# Nanobody variants against a thioredoxin family protein

The binder covered a mostly helical surface, bordered by a short strand and loops, toward the C-terminal end of a thioredoxin family protein from Fusobacteriaceae. This surface mixed charged side chains with nonpolar ones. Every structure and outcome here was computed, and none was measured.

Target sequence (possibly one domain of the protein): MTFKELFQVGQKFEDYVEVASQGERERIPKNYSRIELPMDLIDEIKEIQDRVYILASGEMWCPDCQLNITVAKKITEINDNIKLSIISLGRGRKYLMPLLNLEEFKIPTMVILDKNFNQLGLFLEQPKTAKELEKNAENELFYLKGNFLNDTARELVQLIKG

Starting nanobody: QVQLQESGGGLVQAGSSLRLACAATGSTSSIQIMGWYRQAPGKQRGMVAIITLDGGALYADSVKGRFTISRDNAKNTVYLQMNSLKPEDTATYYCHALGVYRGGRGVTTDNYWGQGTQVTVSS

The predicted pose of the binder on its target:
Amino acid sequence: MTFKELFQVGQKFEDYVEVASQGERERIPKNYSRIELPMDLIDEIKEIQDRVYILASGEMWCPDCQLNITVAKKITEINDNIKLSIISLGRGRKYLMPLLNLEEFKIPTMVILDKNFNQLGLFLEQPKTAKELEKNAENELFYLKGNFLNDTARELVQLIKG
Amino acid sequence: QVQLQESGGGLVQAGSSLRLACAATGSTSSIQIMGWYRQAPGKQRGMVAIITLDGGALYADSVKGRFTISRDNAKNTVYLQMNSLKPEDTATYYCHALGVYRGGRGVTTDNYWGQGTQVTVSS
């Protein structure tokens, strides 16, 4: 399957959230409310004039997906030129992993696509600032509390603008 | 390039306070995380505190409740308020900044370090 075909068969964020368990669905308003984008970043998002597609592979049971796909959704609400479609881990592993030439497939995987569905960028799992933290329980909790949500937004904007 | 300049170190008695400052200059728009690390002779450099652009702060267990990190994004400056200092806090304190840049299909990071400032706590 192509990037375009995968985008077309994916779910809107609202449908992606609706199929989750009640506990999983309840976390989305909490994560959404934690996203407080600074005005300069909002302005950068609004300046994007071309159509952009974000194709995400993810699952509601995945905490990284709950955090980072919700950021992508917030960005689409700021600028209607930016569209989001979400496919399952299973479809991601079967069809998206080969297209990206990845040796392993982890979620979320978010592919940034231009108006012609050519790849502009790739976001894997977590923002780079969170990945730089030493791996321990305290640092993981710091991340899970949403301290890097705006870093995800900054990274996605960098991938869009180039 | 980003350049980091620390200030505020010195020799103090146990129980005293010190405030470190670190100013970033150069291509500072890429900086997302700033922080403080310390290294005593014969030991590895360890994290003391970090702070995100948005004010989220993370501390080493050994300094929680005694040290406070803050930043002034307009001045590109990070501060470390060190209260109730102990002899085991004696170290060279290094300012750190993490820059994030577009690279290939994703983003890349660069690490910037200050020259260090000595903090010595006598009993």
């Amino acid at each position: 399957m192509t990037f375009k075909e995968l985008f077309q068969v994916g779910q809107k964020f609202e449908d992606y959230v609706e199929v989750a368990s009640q506990g999983e669905r309840e976390r989305i308003p909490k994560n959404y409310s934690r996203i407080e984008l600074p005005m300069d970043l909002i302005d950068e998002i609004k300046e994007i004039q071309d159509r952009v597609y974000i194709l995400a592979s993810g699952e509601m049971w995945c905490p990284d997906c709950q955090l980072n796909i919700t950021v992508a959704k917030k960005i689409t609400e700021i600028n209607d030129n930016i569209k989001l479609s979400i496919i399952s881990l299973g479809r991601g592993r079967k069809y998206l992993m080969p297209l990206l030439n990845l040796e392993e497939f982890k979620i979320p995987t978010m592919v940034i696509l231009d108006k012609n569905f050519n790849q502009l960028g790739l976001f894997l799992e977590q923002p780079k600032t969170a990945k730089e933290l030493e791996k321990n329980a305290e640092n993981e909790l710091f991340y899970l509390k949403g301290n890097f949500l705006n870093d995800t937004a900054r990274e996605l904007v960098q991938l869009i603008k180039g | 390039q980003v350049q980091l300049q620390e200030s505020g170190g010195g020799l103090v008695q146990a129980g005293s306070s010190l405030r470190l400052a670190c100013a970033a200059t150069g291509s500072t728009s890429s900086i997302q995380i700033m922080g403080w690390y310390r290294q005593a002779p014969g030991k590895q450099r360890g994290m003391v505190a970090i702070i995100t652009l948005d004010g989220g702060a993370l501390y080493a267990d050994s300094v929680k409740g005694r040290f406070t990190i803050s930043r002034d994004n307009a001045k590109n400056t990070v501060y470390l308020q060190m209260n109730s200092l102990k002899p085991e806090d004696t170290a060279t304190y290094y300012c750190h900044a993490l820059g994030v840049y577009r690279g290939g299909r994703g983003v890349t990071t660069d690490n910037y370090w200050g020259q260090g400032t000595q903090v010595t706590v006598s009993s």

Residues were numbered sequentially along each chain, without an antibody numbering scheme. Each variant was built on and compared with the current lead, initially the starting nanobody.

## Glutamate in place of Leu53 and glutamine in place of Gly106

The binder's Leu53, in CDR2, packed against the target's Arg154, while Gly106, in CDR3, grazed the target's Leu122 and Leu159. With both mutations, the complex was predicted to form far less readily. No reliable pose emerged. Glutamate might have paired with the arginine, but it offered less nonpolar surface than leucine; neither mutation's effect could be separated out.

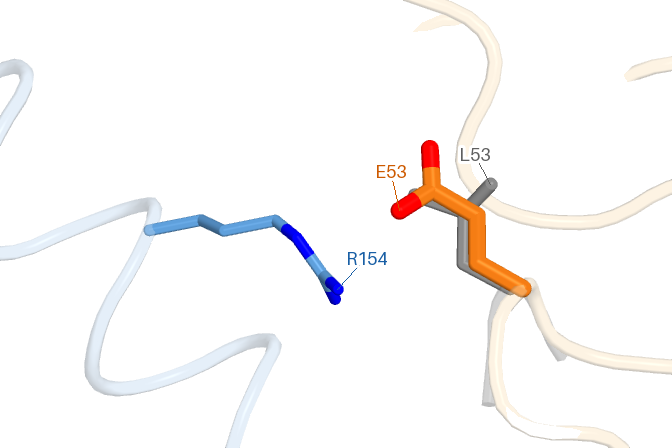
Glutamate in place of Leu53 near Arg154, overlaid on the earlier pose, with the old side chain gray, the new one orange and target residues blue. These views use one predicted model apiece and draw its polar contacts as dashes; a bond that most other predictions lack is treated as absent in the text.

## Histidine in place of Tyr101

Tyr101 of CDR3 made only marginal contact with the target's Gln158. With histidine there, the binder was expected to underperform the current lead. The smaller ring grazed the same residue, so the contacts did not explain the decline.

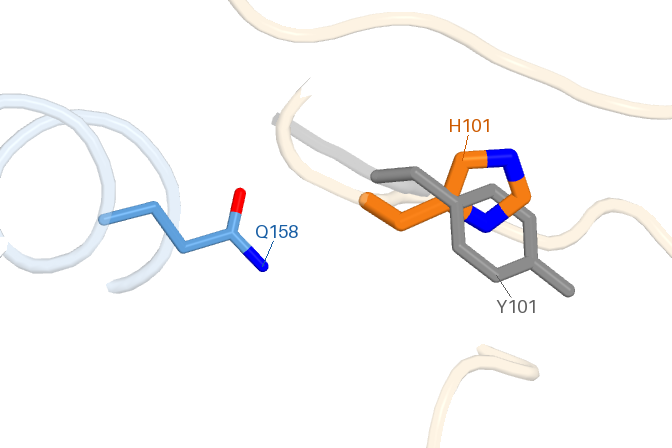
Histidine in place of Tyr101, beside the target's Gln158.

## Lysine in place of Val100

Val100 of CDR3 lightly touched the target's Thr129 and Gln158. The predicted effect of lysine was a large impairment, and the variant could not be placed with confidence. A long, charged side chain may have fitted poorly where a compact, nonpolar one had been.

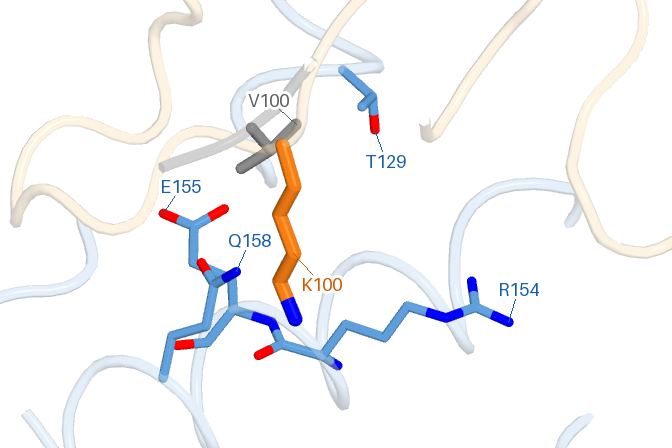
Lysine in place of Val100, overlaid on the earlier pose, with the target's Thr129, Arg154, Glu155 and Gln158.

## Arginine in place of Asp54

Asp54 of CDR2 formed a salt bridge with the target's Arg154 and packed against and hydrogen-bonded to Asn150, although it also lay near the like-charged Asp151. Upon mutation to arginine, the modelled complex formed far less readily. No dependable pose was found. Reversing the charge probably turned attraction to Arg154 into repulsion, outweighing any benefit near Asp151.

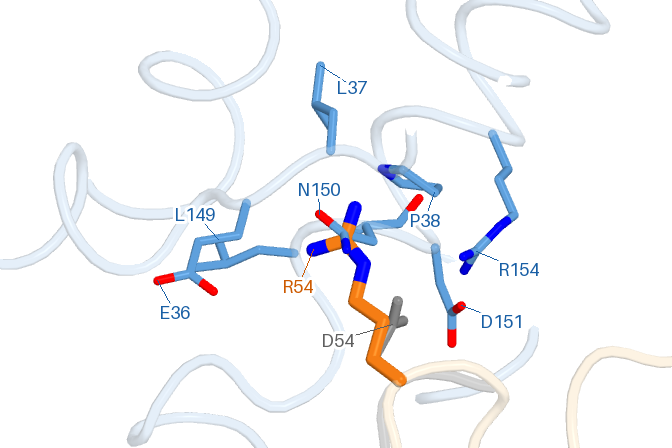
Arginine in place of Asp54, overlaid on the earlier pose, with the target's Asn150, Asp151 and Arg154.

## Isoleucine in place of Val107

Val107 of CDR3 rested against the target's Lys128 and Glu155. With isoleucine included, the binder was predicted to outbind the current lead. The new residue kept both contacts and also reached the target's Gln158 and Leu159. Its extra carbon probably filled space along the helix while preserving valine's branched shape. This variant became the current lead.

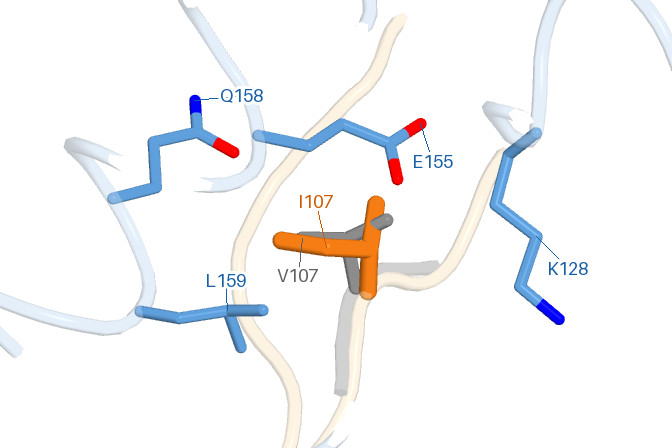
Isoleucine in place of Val107, among the target's Lys128, Glu155, Gln158 and Leu159.

## Tyrosine in place of both Leu53 and Asn111

Leu53 lay against the target's Arg154, whereas Asn111 of CDR3 had no stable contact with the target. The computed verdict on the two tyrosines was a large impairment, with no trustworthy pose. A ring at position 53 may have crowded Arg154, or one at 111 may have disturbed CDR3; the variant could not distinguish these possibilities.

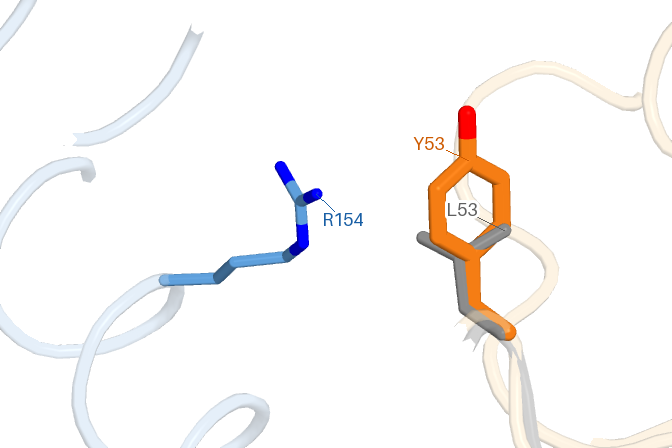
Tyrosine in place of Leu53, with the target's Arg154.

## Valine in place of Ile33

Ile33 of CDR1 packed against the target's Thr129. Upon shortening it to valine, the complex was predicted to form far less readily. The pose became uncertain. Isoleucine may have filled a snug space or supported the neighboring loops, but its one contact did not account for so large an effect.

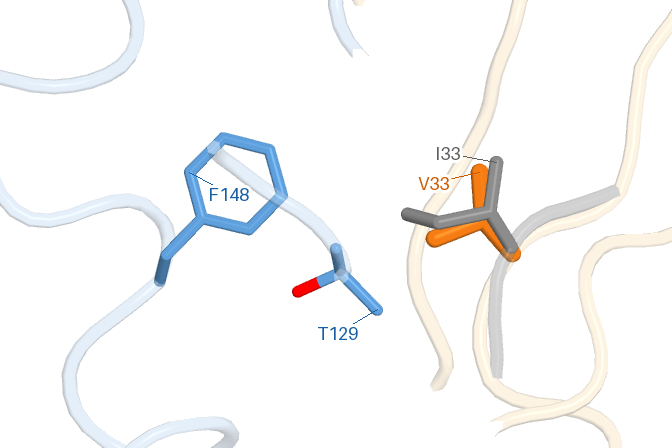
Valine in place of Ile33, overlaid on the earlier pose, with the target's Thr129 and Phe148.

## Tryptophan in place of Arg102

Arg102 of CDR3 hydrogen-bonded to the target's backbone at Leu120, Gln158 and Leu159, and packed against Leu159 and the terminal Gly162. Carrying tryptophan instead, the binder was expected to fall far short of the current lead.

The ring lay against the target's Glu155 and Gln158 and made none of those hydrogen bonds. The binder's Arg105 lost its contacts with the target's Gln119 and Leu122, and framework Lys64 lost a salt bridge with the target's Glu138. Small gains at the binder's Ile107 and Thr109 did not compensate. A flexible, positive donor probably suited this site because the end of a helix exposes backbone carbonyls.

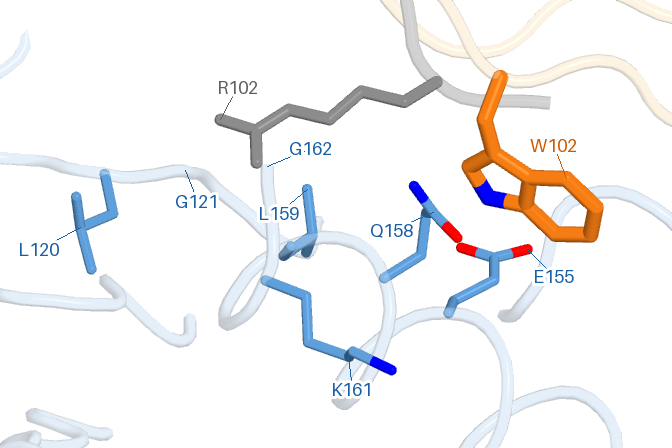
Tryptophan in place of Arg102, with the target's Leu120, Glu155, Gln158, Leu159 and Gly162.

## Leucine in place of Tyr59

Tyr59 of CDR2 only brushed the target's Glu138. Leucine there was a probable wash for predicted binding. Its contact was equally faint, suggesting that this side chain contributed little to the interface. The mutation was not kept.

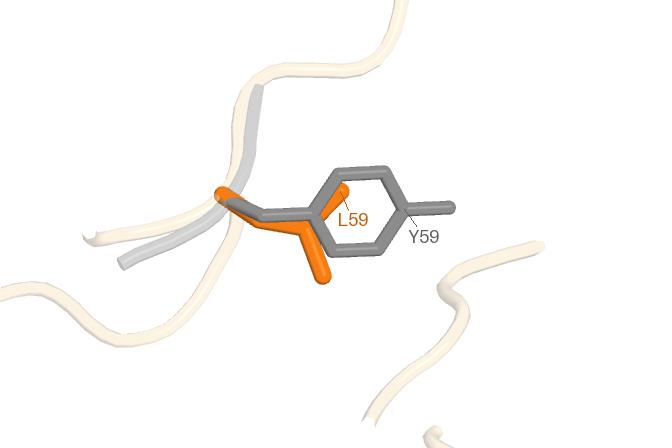
Leucine in place of Tyr59, with no target residue close enough to be drawn.

## Tyrosine in place of Arg105

Arg105 of CDR3 packed against and hydrogen-bonded to the target's Gln119, and its backbone paired with that of the target's Leu122. Upon mutation to tyrosine, the modelled complex formed more readily. The backbone pairing survived, and the ring lay across the target's Gln119, Leu120 and Gly121. Glycine leaves the strand exposed, so flat packing there probably outweighed the lost hydrogen bond to Gln119. Tyr105 joined Ile107 in the current lead.

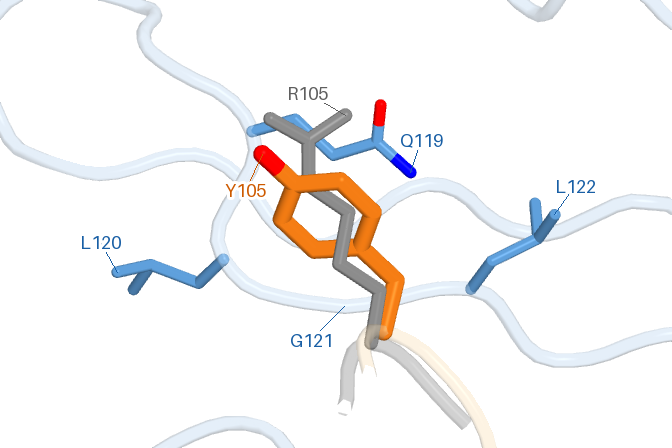
Tyrosine in place of Arg105, along the target's Gln119, Leu120, Gly121 and Leu122.

## Phenylalanine in place of Ile50 and tryptophan in place of Ile107

Ile50 of CDR2 barely reached the target's Leu133, while Ile107 packed against the target's Lys128, Glu155, Gln158 and Leu159. With both aromatic residues included, the binder was predicted to underperform the current lead.

Phe50 packed against the target's Leu133 and Phe142, and Trp107 kept the isoleucine's partners while adding a hydrogen bond to Glu155. The binder's Val100 and Thr109 also gained packing. However, its Arg102 lost a hydrogen bond to Leu159 and contact with Gly162, and its Lys64 lost the salt bridge. One or both rings may have displaced the binder enough to weaken these anchors.

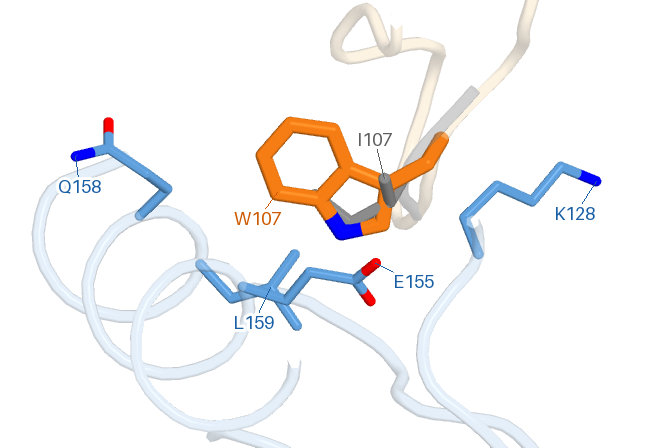
Tryptophan in place of Ile107, among the target's Lys128, Glu155, Gln158 and Leu159.

## Valine in place of Leu53

Leu53 leaned on the target's Arg154. Valine there was a probable impairment to predicted binding. The shorter side chain only grazed the arginine, suggesting that leucine's reach was needed for close packing.

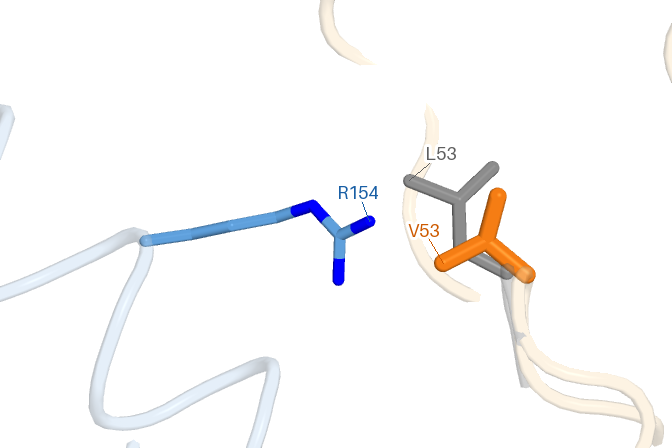
Valine in place of Leu53, beside the target's Arg154.

## Aspartate in place of Arg102 and arginine in place of Gly106

Arg102 hydrogen-bonded to the target's backbone at Leu120 and Leu159 and packed against Leu159 and Gly162; Gly106 skimmed the target's Leu122 and Leu159. With the two mutations, the complex was expected to form far less readily. No convincing pose resulted. Aspartate could not have donated the arginine's hydrogen bonds, and Arg106 put a charge beside leucines, so either could have contributed.

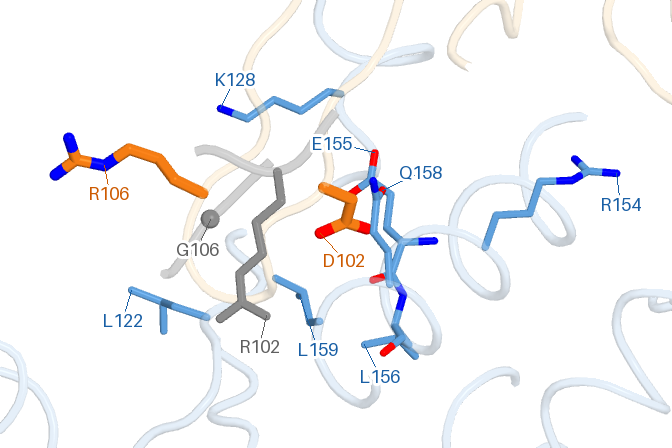
Aspartate in place of Arg102 and arginine in place of Gly106, overlaid on the earlier pose, with the target's Leu122, Glu155, Gln158 and Leu159.

## Tyrosine in place of Ala57 and tryptophan in place of Leu58

In CDR2, Ala57 just touched the target's Phe142, and Leu58 packed against the target's Glu138, Asn139 and Phe142. With both replaced, the binder was predicted to trail the current lead by a wide margin. Its placement was unresolved. Two adjacent rings may have been too bulky for this surface, although neither was tested alone.

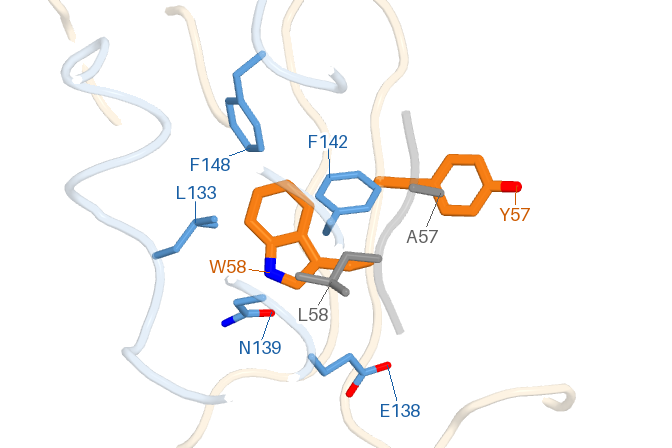
Tyrosine in place of Ala57 and tryptophan in place of Leu58, near the target's Glu138, Asn139 and Phe142.

## Tryptophan in place of Gly106

Gly106 made glancing contact with the target's Leu122 and Leu159. The computed result for tryptophan was a probable wash. The ring packed against the target's Leu122 and Leu124, so there was room for bulk, but the gain may have been offset by losing glycine's flexibility. The current lead retained glycine.

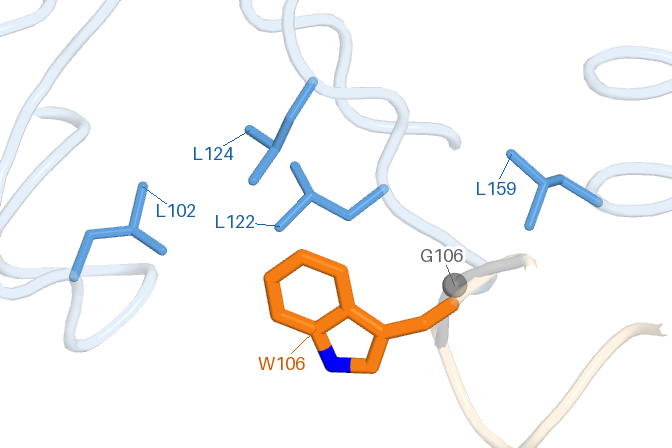
Tryptophan in place of Gly106, with the target's Leu102, Leu122, Leu124 and Leu159.

## Tyrosine in place of Gln32 and lysine in place of Arg102

Gln32 of CDR1 packed against the target's Thr129, and Arg102 held the target's backbone at Leu120 and Leu159 while touching Gly162. Upon both mutations, the complex was predicted to form more readily.

Tyr32 kept the Thr129 contact, extended to the target's Asp151 and Arg154, and hydrogen-bonded to Gln158. Lys102 preserved the arginine's contacts and added a hydrogen bond from its own backbone to Gln158. The binder's Val100 gained a similar bond and packing against the target's Glu155, while its Leu58 lost contact with Asn139. Broader coverage of the helix probably helped, though neither mutation could be credited alone. Both entered the current lead.

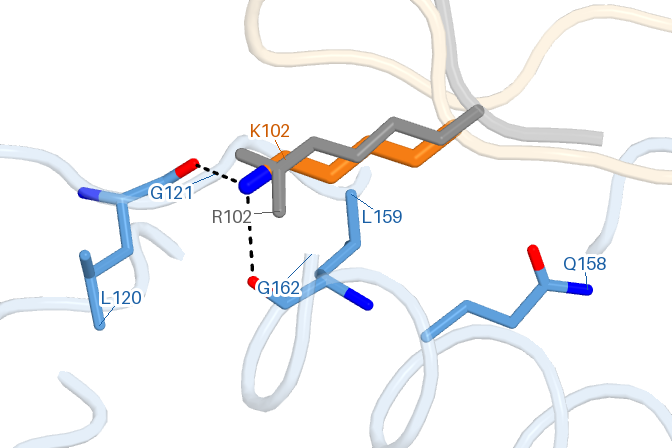
Lysine in place of Arg102, with the target's Leu120, Gln158, Leu159 and Gly162.

## Asparagine in place of Asp54 and arginine in place of Lys102

Asp54 engaged the target's Asn150 and Arg154, and Lys102 hydrogen-bonded to the target's Leu120, Gln158 and Leu159. With both mutations included, the binder was expected to underperform the current lead severely.

Asn54 packed against the target's Asn147 and Asn150 but made neither the salt bridge nor the hydrogen bond. Arg102 kept the bonds to Leu120 and Leu159 but lacked the one to Gln158. The binder's Ile33 gained packing on the target's Phe148, and its Thr52 a hydrogen bond to the backbone of Asn147. Losing the salt bridge was a plausible cause, but the change at 102 may have contributed.

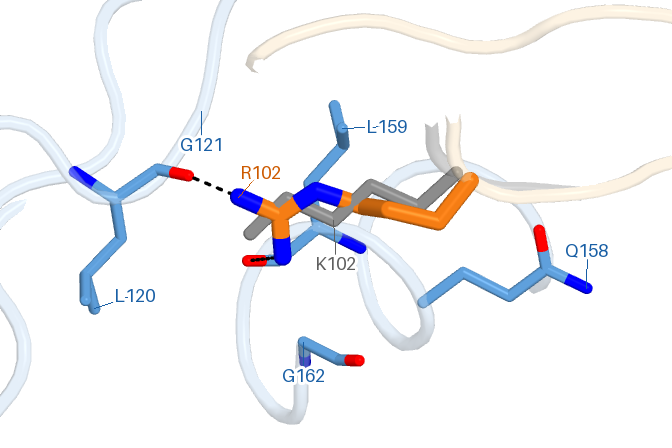
Arginine in place of Lys102, with the target's Leu120, Gln158, Leu159 and Gly162.

## Threonine in place of Asp54

Asp54 paired with the target's Arg154 and hydrogen-bonded to Asn150, close to Asp151. The predicted effect of threonine was an impairment. Only packing against Asn150 remained at this position. The binder's Lys102 also lost its bond to the target's Gln158, while its Ile33 gained contact with Phe148. The aspartate's polar interactions appeared to be worth more than relief from repulsion by Asp151.

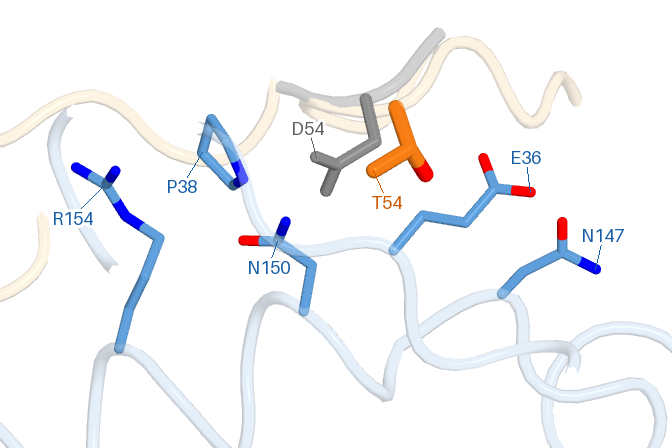
Threonine in place of Asp54, with the target's Asn147, Asn150 and Arg154.

## The final design and what the target favored

The best design carried tyrosine in place of Gln32, lysine in place of Arg102, tyrosine in place of Arg105 and isoleucine in place of Val107. It was predicted to bind far better than the starting nanobody, with a confidently modelled interface.

Final nanobody: QVQLQESGGGLVQAGSSLRLACAATGSTSSIYIMGWYRQAPGKQRGMVAIITLDGGALYADSVKGRFTISRDNAKNTVYLQMNSLKPEDTATYYCHALGVYKGGYGITTDNYWGQGTQVTVSS

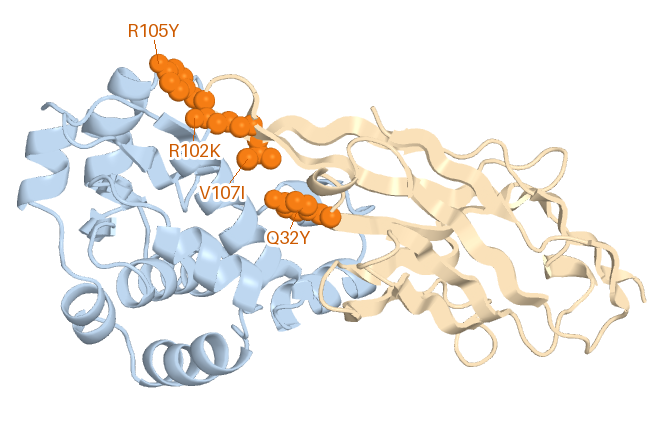
The final complex, with the target pale blue, the binder pale orange and side chains that differ from the start as orange spheres.

In CDR3, the predictions favored a long, positive donor at binder position 102 for the target's backbone at Leu120 and Leu159, a flat ring at 105 over Gln119 to Gly121, and a medium-sized branched residue at 107 against Lys128, Glu155 and Leu159. In CDR2, they favored leucine at 53 and aspartate at 54, both facing the target's Arg154. In CDR1, they favored isoleucine at 33 against Thr129 and, together with Lys102, tyrosine at 32 reaching Gln158.

The predictions argued against shortening the binder's Ile33 or Leu53, removing or reversing the charge of Asp54, and placing lysine at 100, histidine at 101 or tryptophan at 102. Positions 59 and 106 each tolerated a substitution without benefit, and every variant that introduced two aromatic rings at once was predicted to bind less well.